# Designing a minibinder for a ribosomal bL12 domain protein

The target is the large ribosomal subunit protein bL12 C-terminal domain-containing protein from unclassified Nocardioides.

Target sequence: MGIFNAASARDVEALRARIGRLEALVELLARHQGISEHEISQVMGPTVSTVSTPHATGTPISARVRQLAIEGKKIQAIKVHREETGLGLKEAKDAVESL

Starting binder sequence: SRRRRNLRRIRAAFEADPRLMALVRAHLRGERLSKATAREIVDTMLRKAVAIAPDSDVAESLRTAGRMVESMKEEDVPDFLDILFSEMARLLNQ

Predicted starting complex, target first:
């Protein structure tokens, strides 16, 4: 996360910024090829891991939510999924990100 | 392009606001922010985005975030801000 930061000169923050830019590029390329953020996370490793299966909820994800996610409207997809399912915010986020 | 120029302008407007940036940094340090503060963050971002590009994906995402803040619980604020800032980073760095 760095879009609102004044640039930091520390070496550790510079490395984190480079990693963040590489992760953003990988995400953009994967979206072009239909690879989900979750598949990327499995290869790259999570930043803070709670052990969970990628799609363990069993809660169906509607066609409308899927369409919003395909259009890159992640916040909207999360909101709609919460409204349709009653899930908590974190769970709805995890579900949308699994697509 | 006009789209990319508008995104750069929105990012600059966010980064030029010292209170907004202080709140972003506070969240990133792990400081617990209130729901009222999360609403202030969304309202500030939305006002700046609409002033530059009212029909942008950034503005639309922020309108949706505003509706989520109205319905969320105080305990949701940390996850909400993670979602908000991650999505803004993604949209503004295209």

All structures and outcomes here are computed rather than measured, with each effect judged by comparing how the predicted interfaces score.

## Round 1

Problem: Binder E87, in helix 5, rests against target I75. What does the replacement E87F do?

Solution: Predicted binding is weaker, so the starting design remains the incumbent, the best design so far. The variant cannot be placed reliably on the target, leaving no contacts to explain the loss.

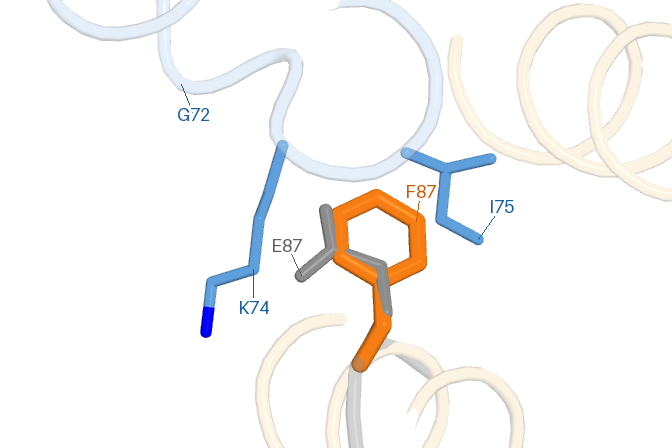
E87F near target G72, K74 and I75, with the old side chain gray, the new one orange and target residues blue. These views use one predicted model apiece and draw its polar contacts as dashes; the discussion ignores those that don't recur across predictions.

## Round 2

Problem: Binder R11, in helix 1, has no stable target contact, while L92, in helix 5, lies against target F4. How do R11Y and L92F fare together?

Solution: Predicted affinity falls, and the pair is dropped. No dependable binding arrangement emerges. A bulkier ring might crowd target F4, but either replacement could be responsible.

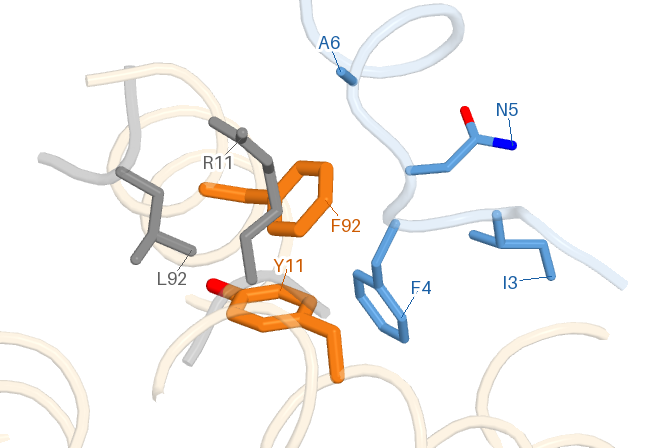
L92F and R11Y with target I3, F4, N5 and A6.

## Round 3

Problem: Binder R67, in helix 4, lies against target K79, with their positive charges close together. What follows from R67E?

Solution: Predicted binding is far stronger, and this variant becomes the incumbent. E67 still touches target K79 and now forms a salt bridge with it. Turning repulsion into attraction probably accounts for the gain.

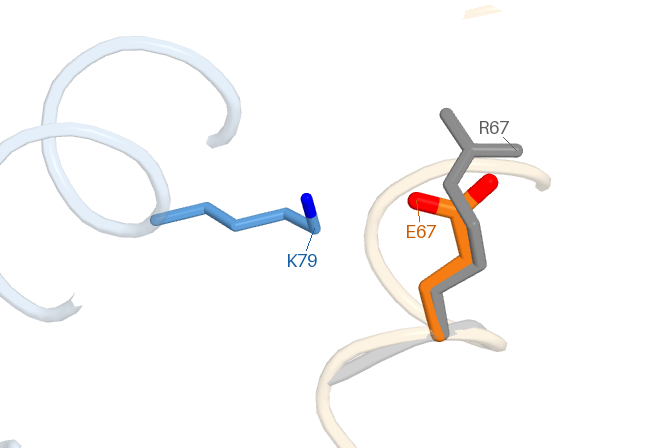
R67E beside target K79.

## Round 4

Problem: In the incumbent, binder M21 in helix 2 has no consistent target partner, and S71 in helix 4 grazes target R82. What happens with M21F and S71D?

Solution: The score is about level, so the incumbent stays. The binder repositions, with F21 meeting target M1 and I3. Although aspartate can pair with arginine, D71 makes no lasting contact with target R82.

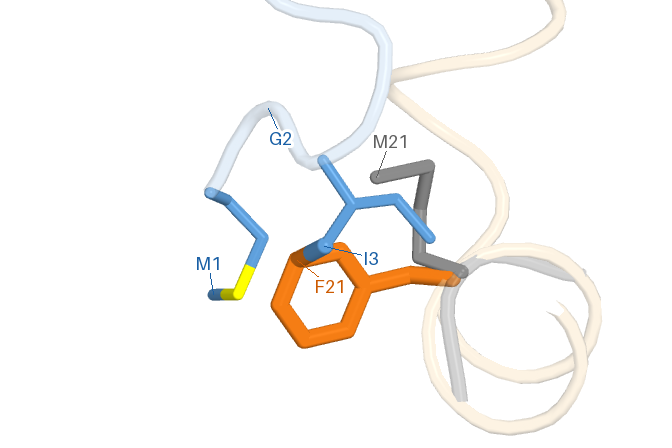
M21F with target M1, G2 and I3.

## Round 5

Problem: Binder M68, in helix 4, touches target K79, and I83, in helix 5, sits against target I78, L89 and K93. What do M68F and I83L bring?

Solution: The pair is inferior by the score and is set aside. F68 reaches target I78, K79, R82 and L89, while L83 meets target K74, I75, I78 and K93. Binder D76 gains a salt bridge to target R82, binder D79 trades target K90 for L89, and binder T64 loses target K79. The new shapes may fit less comfortably despite their wider reach.

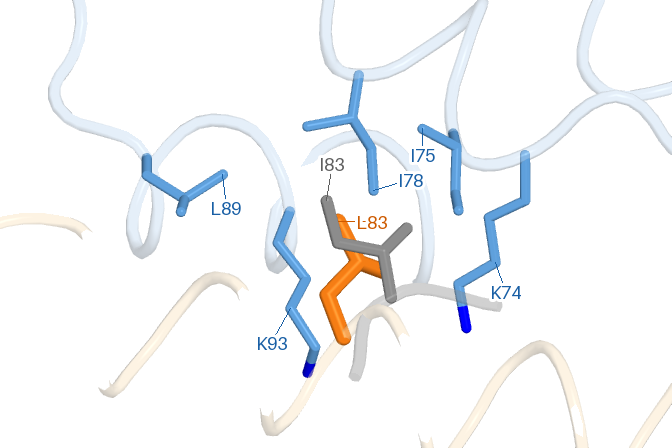
I83L among target K74, I75, I78, L89 and K93.

## Round 6

Problem: Binder M68 leans on target K79, and L84, in helix 5, just brushes target I75. How does the design respond to M68R and L84A?

Solution: Predicted affinity falls sharply, and the incumbent stands. The model finds no reliable placement. Arginine could be repelled by target K79 and R82, and alanine could leave a gap in the binder's own packing, but these effects are not separated.

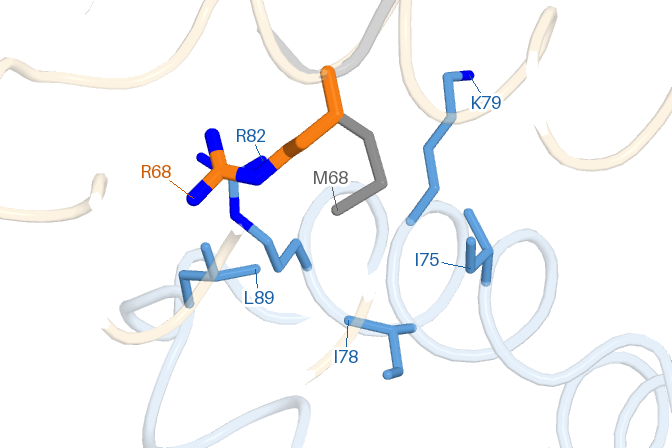
M68R near target I75, I78, K79, R82 and L89.

## Round 7

Problem: Binder R29, in helix 2, lacks a regular target contact, whereas T64, in helix 4, touches target I75, Q76 and K79. What comes of R29M and T64Y?

Solution: Binding is predicted to be weaker, and neither is kept. M29 remains unengaged, and Y64 retains target Q76 and K79 but loses I75. Binder A65 picks up target I75, and binder M68 picks up target L89. Tyrosine may be too large for the space threonine occupies.

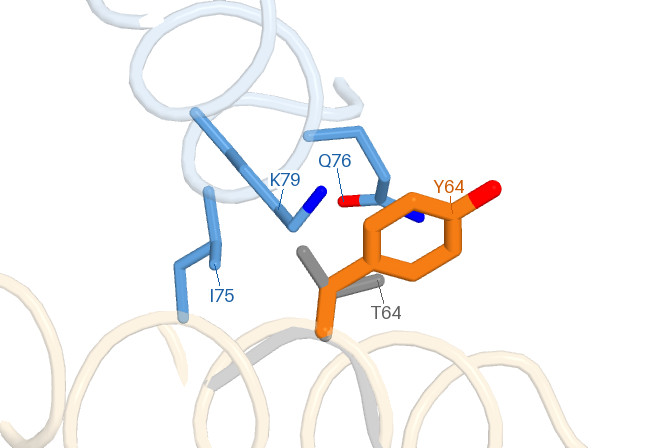
T64Y beside target I75, Q76 and K79.

## Round 8

Problem: Neither R25 nor R29, in binder helix 2, holds a contact with the target. Do R25W and R29T change the prediction?

Solution: Predicted affinity is essentially unchanged, so the incumbent stays. W25 settles against target I3, while T29 finds no partner. Touching this target loop residue apparently adds little.

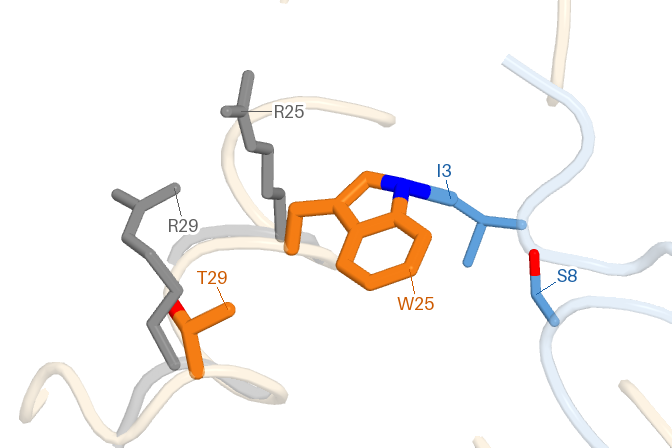
R25W and R29T with target I3 and S8.

## Round 9

Problem: Binder M21 and R25, both in helix 2, have no persistent target partners. What is the effect of M21K and R25K?

Solution: The variant roughly ties with the incumbent and is not adopted. K21 lies against target I3, K25 stays free, and binder E15 gains a hydrogen bond to the backbone of target I3. These added contacts bring no clear predicted benefit.

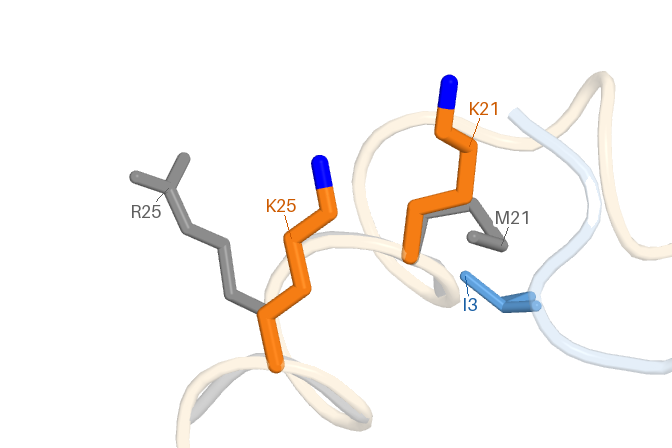
M21K and R25K near target I3.

## Round 10

Problem: Binder P18, in helix 2, makes no stable target contact, while M68 presses on target K79. Where do P18D and M68T lead?

Solution: They lead to weaker predicted binding and are discarded. The binder shifts, D18 finds no partner, and T68 only skims target K79, R82 and L89. Threonine may be too short and polar to stand in for methionine, though P18D could also contribute.

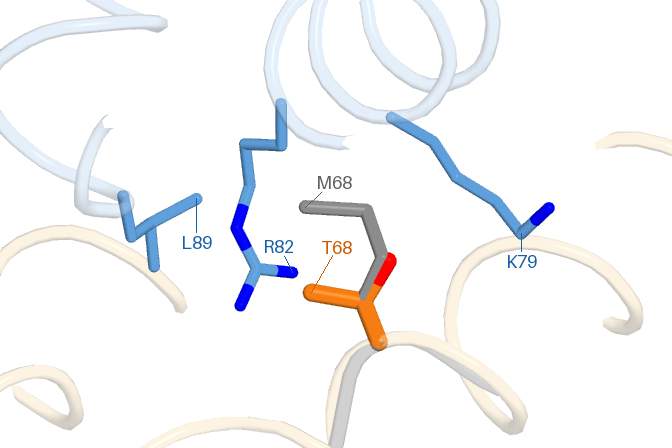
M68T with target K79, R82 and L89.

## Round 11

Problem: Binder D82, in helix 5, has no settled target contact in the incumbent. How does D82S compare?

Solution: Predicted binding is much the same, and D82 is retained. The binder sits differently, but S82 does not engage the target either, suggesting that this charge matters little at this stage.

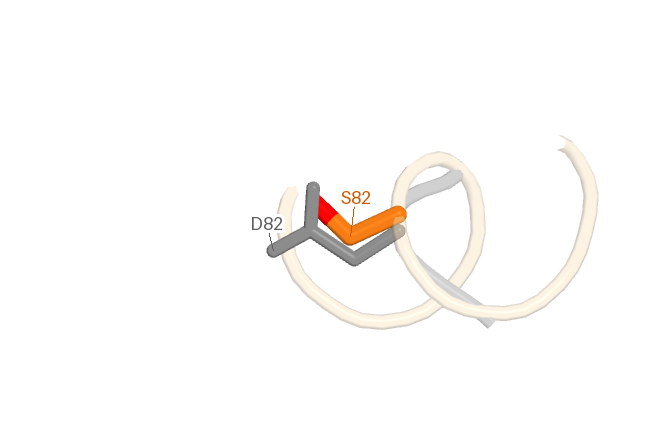
D82S, with no target residue near enough to be drawn.

## Round 12

Problem: Binder E67 lies against target K79 and forms a salt bridge with it. What does E67P do?

Solution: The variant is far inferior by the score, so E67 stays. P67 has no lasting target contact, and the binder moves. Proline removes the charge pair and cannot donate a backbone hydrogen bond, so it may also distort helix 4.

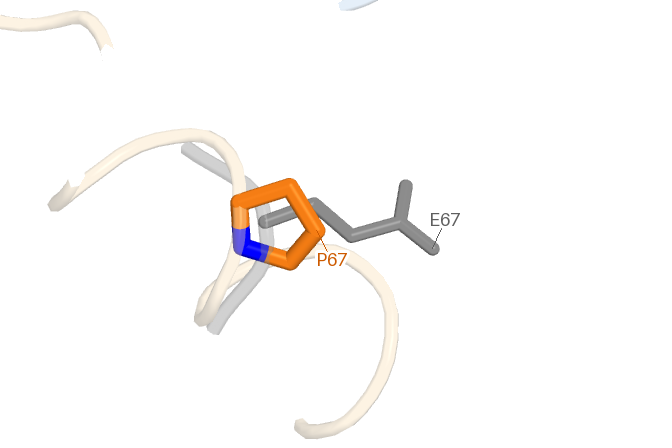
E67P, with no target residue within drawing range.

## Round 13

Problem: Binder L28, in helix 2, does not consistently touch the target. What results from L28F?

Solution: Predicted affinity holds about level, and the incumbent is unchanged. F28 rests on target I3. As in rounds 4 and 8, an aromatic ring against that residue seems to offer little.

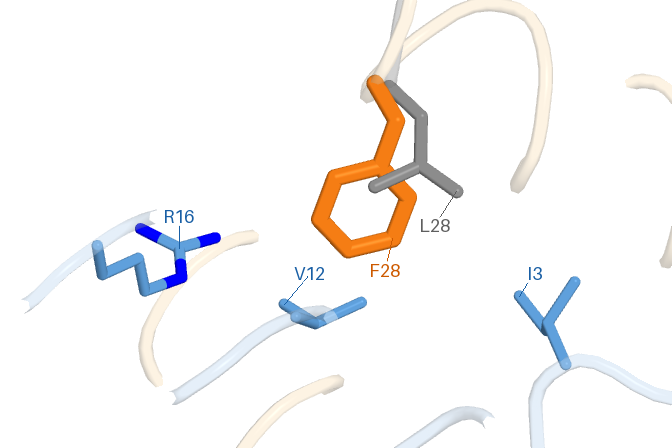
L28F with target I3, V12 and R16.

## Round 14

Problem: Binder E15, in helix 1, has no firm target partner in the incumbent. How does E15Y fare?

Solution: It is neither superior nor inferior by the score, and is left behind. The binder changes position, and Y15 meets target L28. That new contact gives no evident advantage.

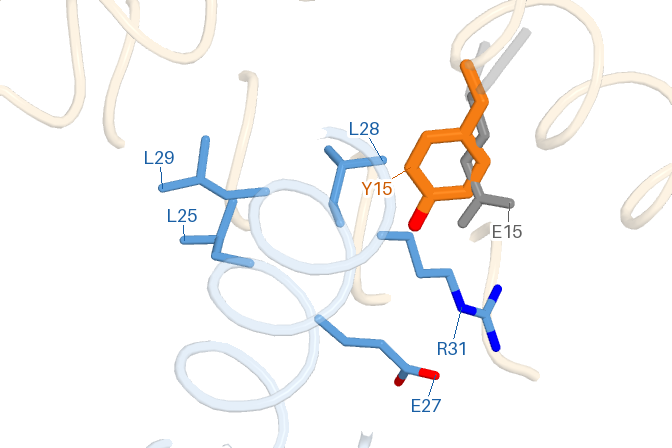
E15Y near target L25, E27, L28, L29 and R31.

## Round 15

Problem: Binder M68 sits against target K79. What happens with M68Q alone?

Solution: Predicted binding is much weaker, so methionine stays. Q68 still touches target K79, but the binder is displaced. Glutamine is similar in length and much more polar, which suggests a need for nonpolar character here. The losses in variants carrying F68, R68 and T68 are consistent with a preference for a side chain that is both nonpolar and flexible.

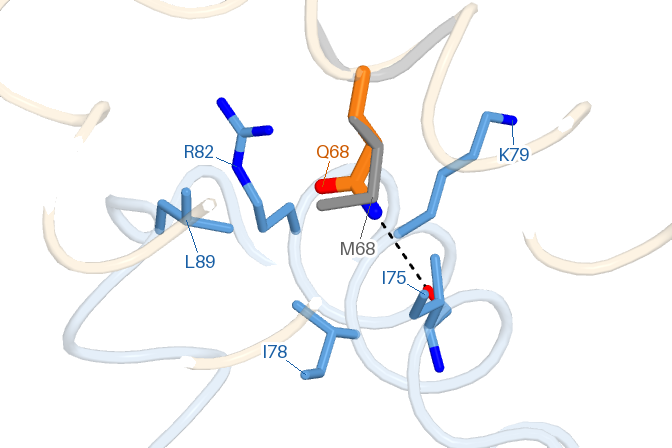
M68Q among target I75, I78, K79, R82 and L89.

## Round 16

Problem: Binder V24, in helix 2, has no regular target contact, and M72, in a loop, grazes target R82. What follows from V24A and M72I?

Solution: Predicted affinity rises, and both join E67 in a new incumbent. A24 touches target I3, and I72 lightly brushes target R82 and L89. Binder A65 now meets target I75, while binder M68 adds target I75 and I78. Closer seating of helix 4 may explain the gain, though neither replacement can be credited alone.

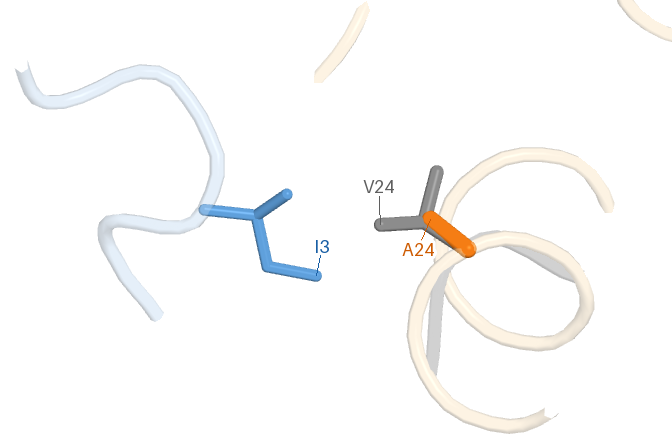
V24A beside target I3.

## Round 17

Problem: Binder T37, in helix 3, lacks a stable target contact, while D79, in helix 5, lies against target K90. What do T37V and D79L bring?

Solution: The pair is superior by the score and is carried forward. V37 stays unengaged, L79 spans target L89, K90 and K93, and binder E87 loses a contact with target K74. Leucine plausibly suits the target's leucine and the hydrocarbon stems of its lysines, although T37V may contribute from within the binder.

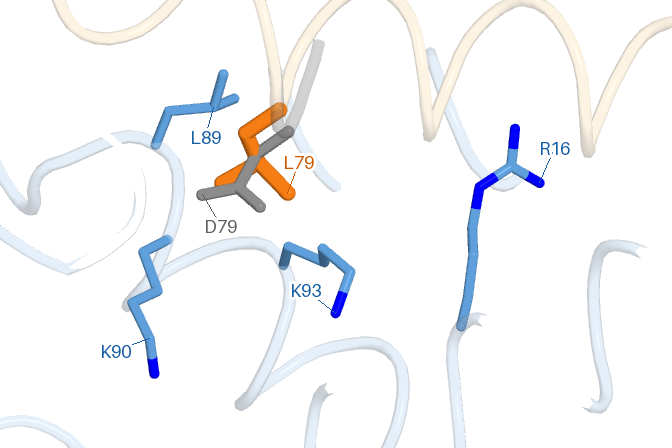
D79L with target R16, L89, K90 and K93.

## Round 18

Problem: Binder E67 forms a salt bridge with target K79, and binder L79 covers target L89, K90 and K93. How do E67N and L79M compare?

Solution: Predicted affinity falls, and the incumbent holds. N67 scarcely reaches target K79, whereas M79 keeps leucine's partners. Binder E15 also loses contact with target F4. The missing salt bridge is the likeliest cause, though L79M is not tested separately.

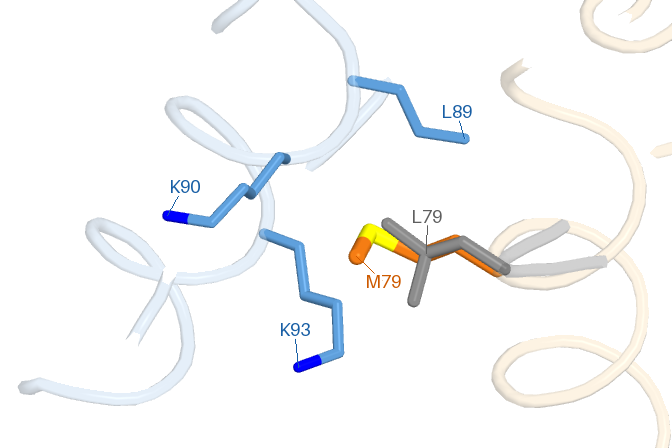
L79M against target L89, K90 and K93.

## The best design and what the predictions favor

The best design comes from round 17 and carries V24A, T37V, R67E, M72I and D79L. Its predicted binding is far stronger than that of the starting design, and its interface is modelled with confidence.

Final binder sequence: SRRRRNLRRIRAAFEADPRLMALARAHLRGERLSKAVAREIVDTMLRKAVAIAPDSDVAESLRTAGEMVESIKEEDVPLFLDILFSEMARLLNQ

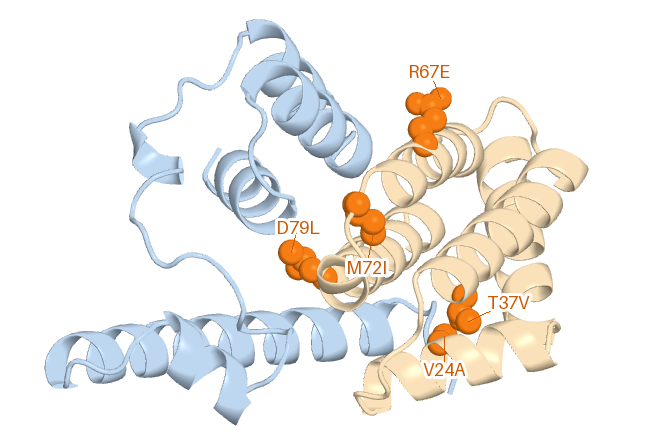
The whole final complex, with the target pale blue, the binder pale orange and side chains that differ from the start as orange spheres.

The predictions most clearly favor glutamate at binder position 67, opposite target K79, and a flexible, nonpolar methionine at 68, against target I75, I78 and K79. On evidence from paired replacements, they also favor a compact threonine at binder position 64, leucine at 79 against target L89, K90 and K93, and isoleucine at 83 against target I78, L89 and K93. Binder A24 and I72 are favored as a pair.

In the final model, target F4 is surrounded by largely nonpolar binder residues, including F14, M21, M45, F85, M88 and L92. Binder S71 hydrogen bonds to target R82, binder R90 and N93 hydrogen bond to the target backbone, and binder D82 forms a salt bridge with target R16. No round establishes the individual worth of these contacts.

The predictions argue against positive charge, proline or loss of the acid at binder position 67, polar side chains at 68, and phenylalanine at 87. Aromatic rings at 64, 68 and 92 also look unfavorable, though each is tried only in a pair. Extra bulk against target I3 brings no clear predicted gain, so the better prospects appear to lie in matching charge and shape along the target helices.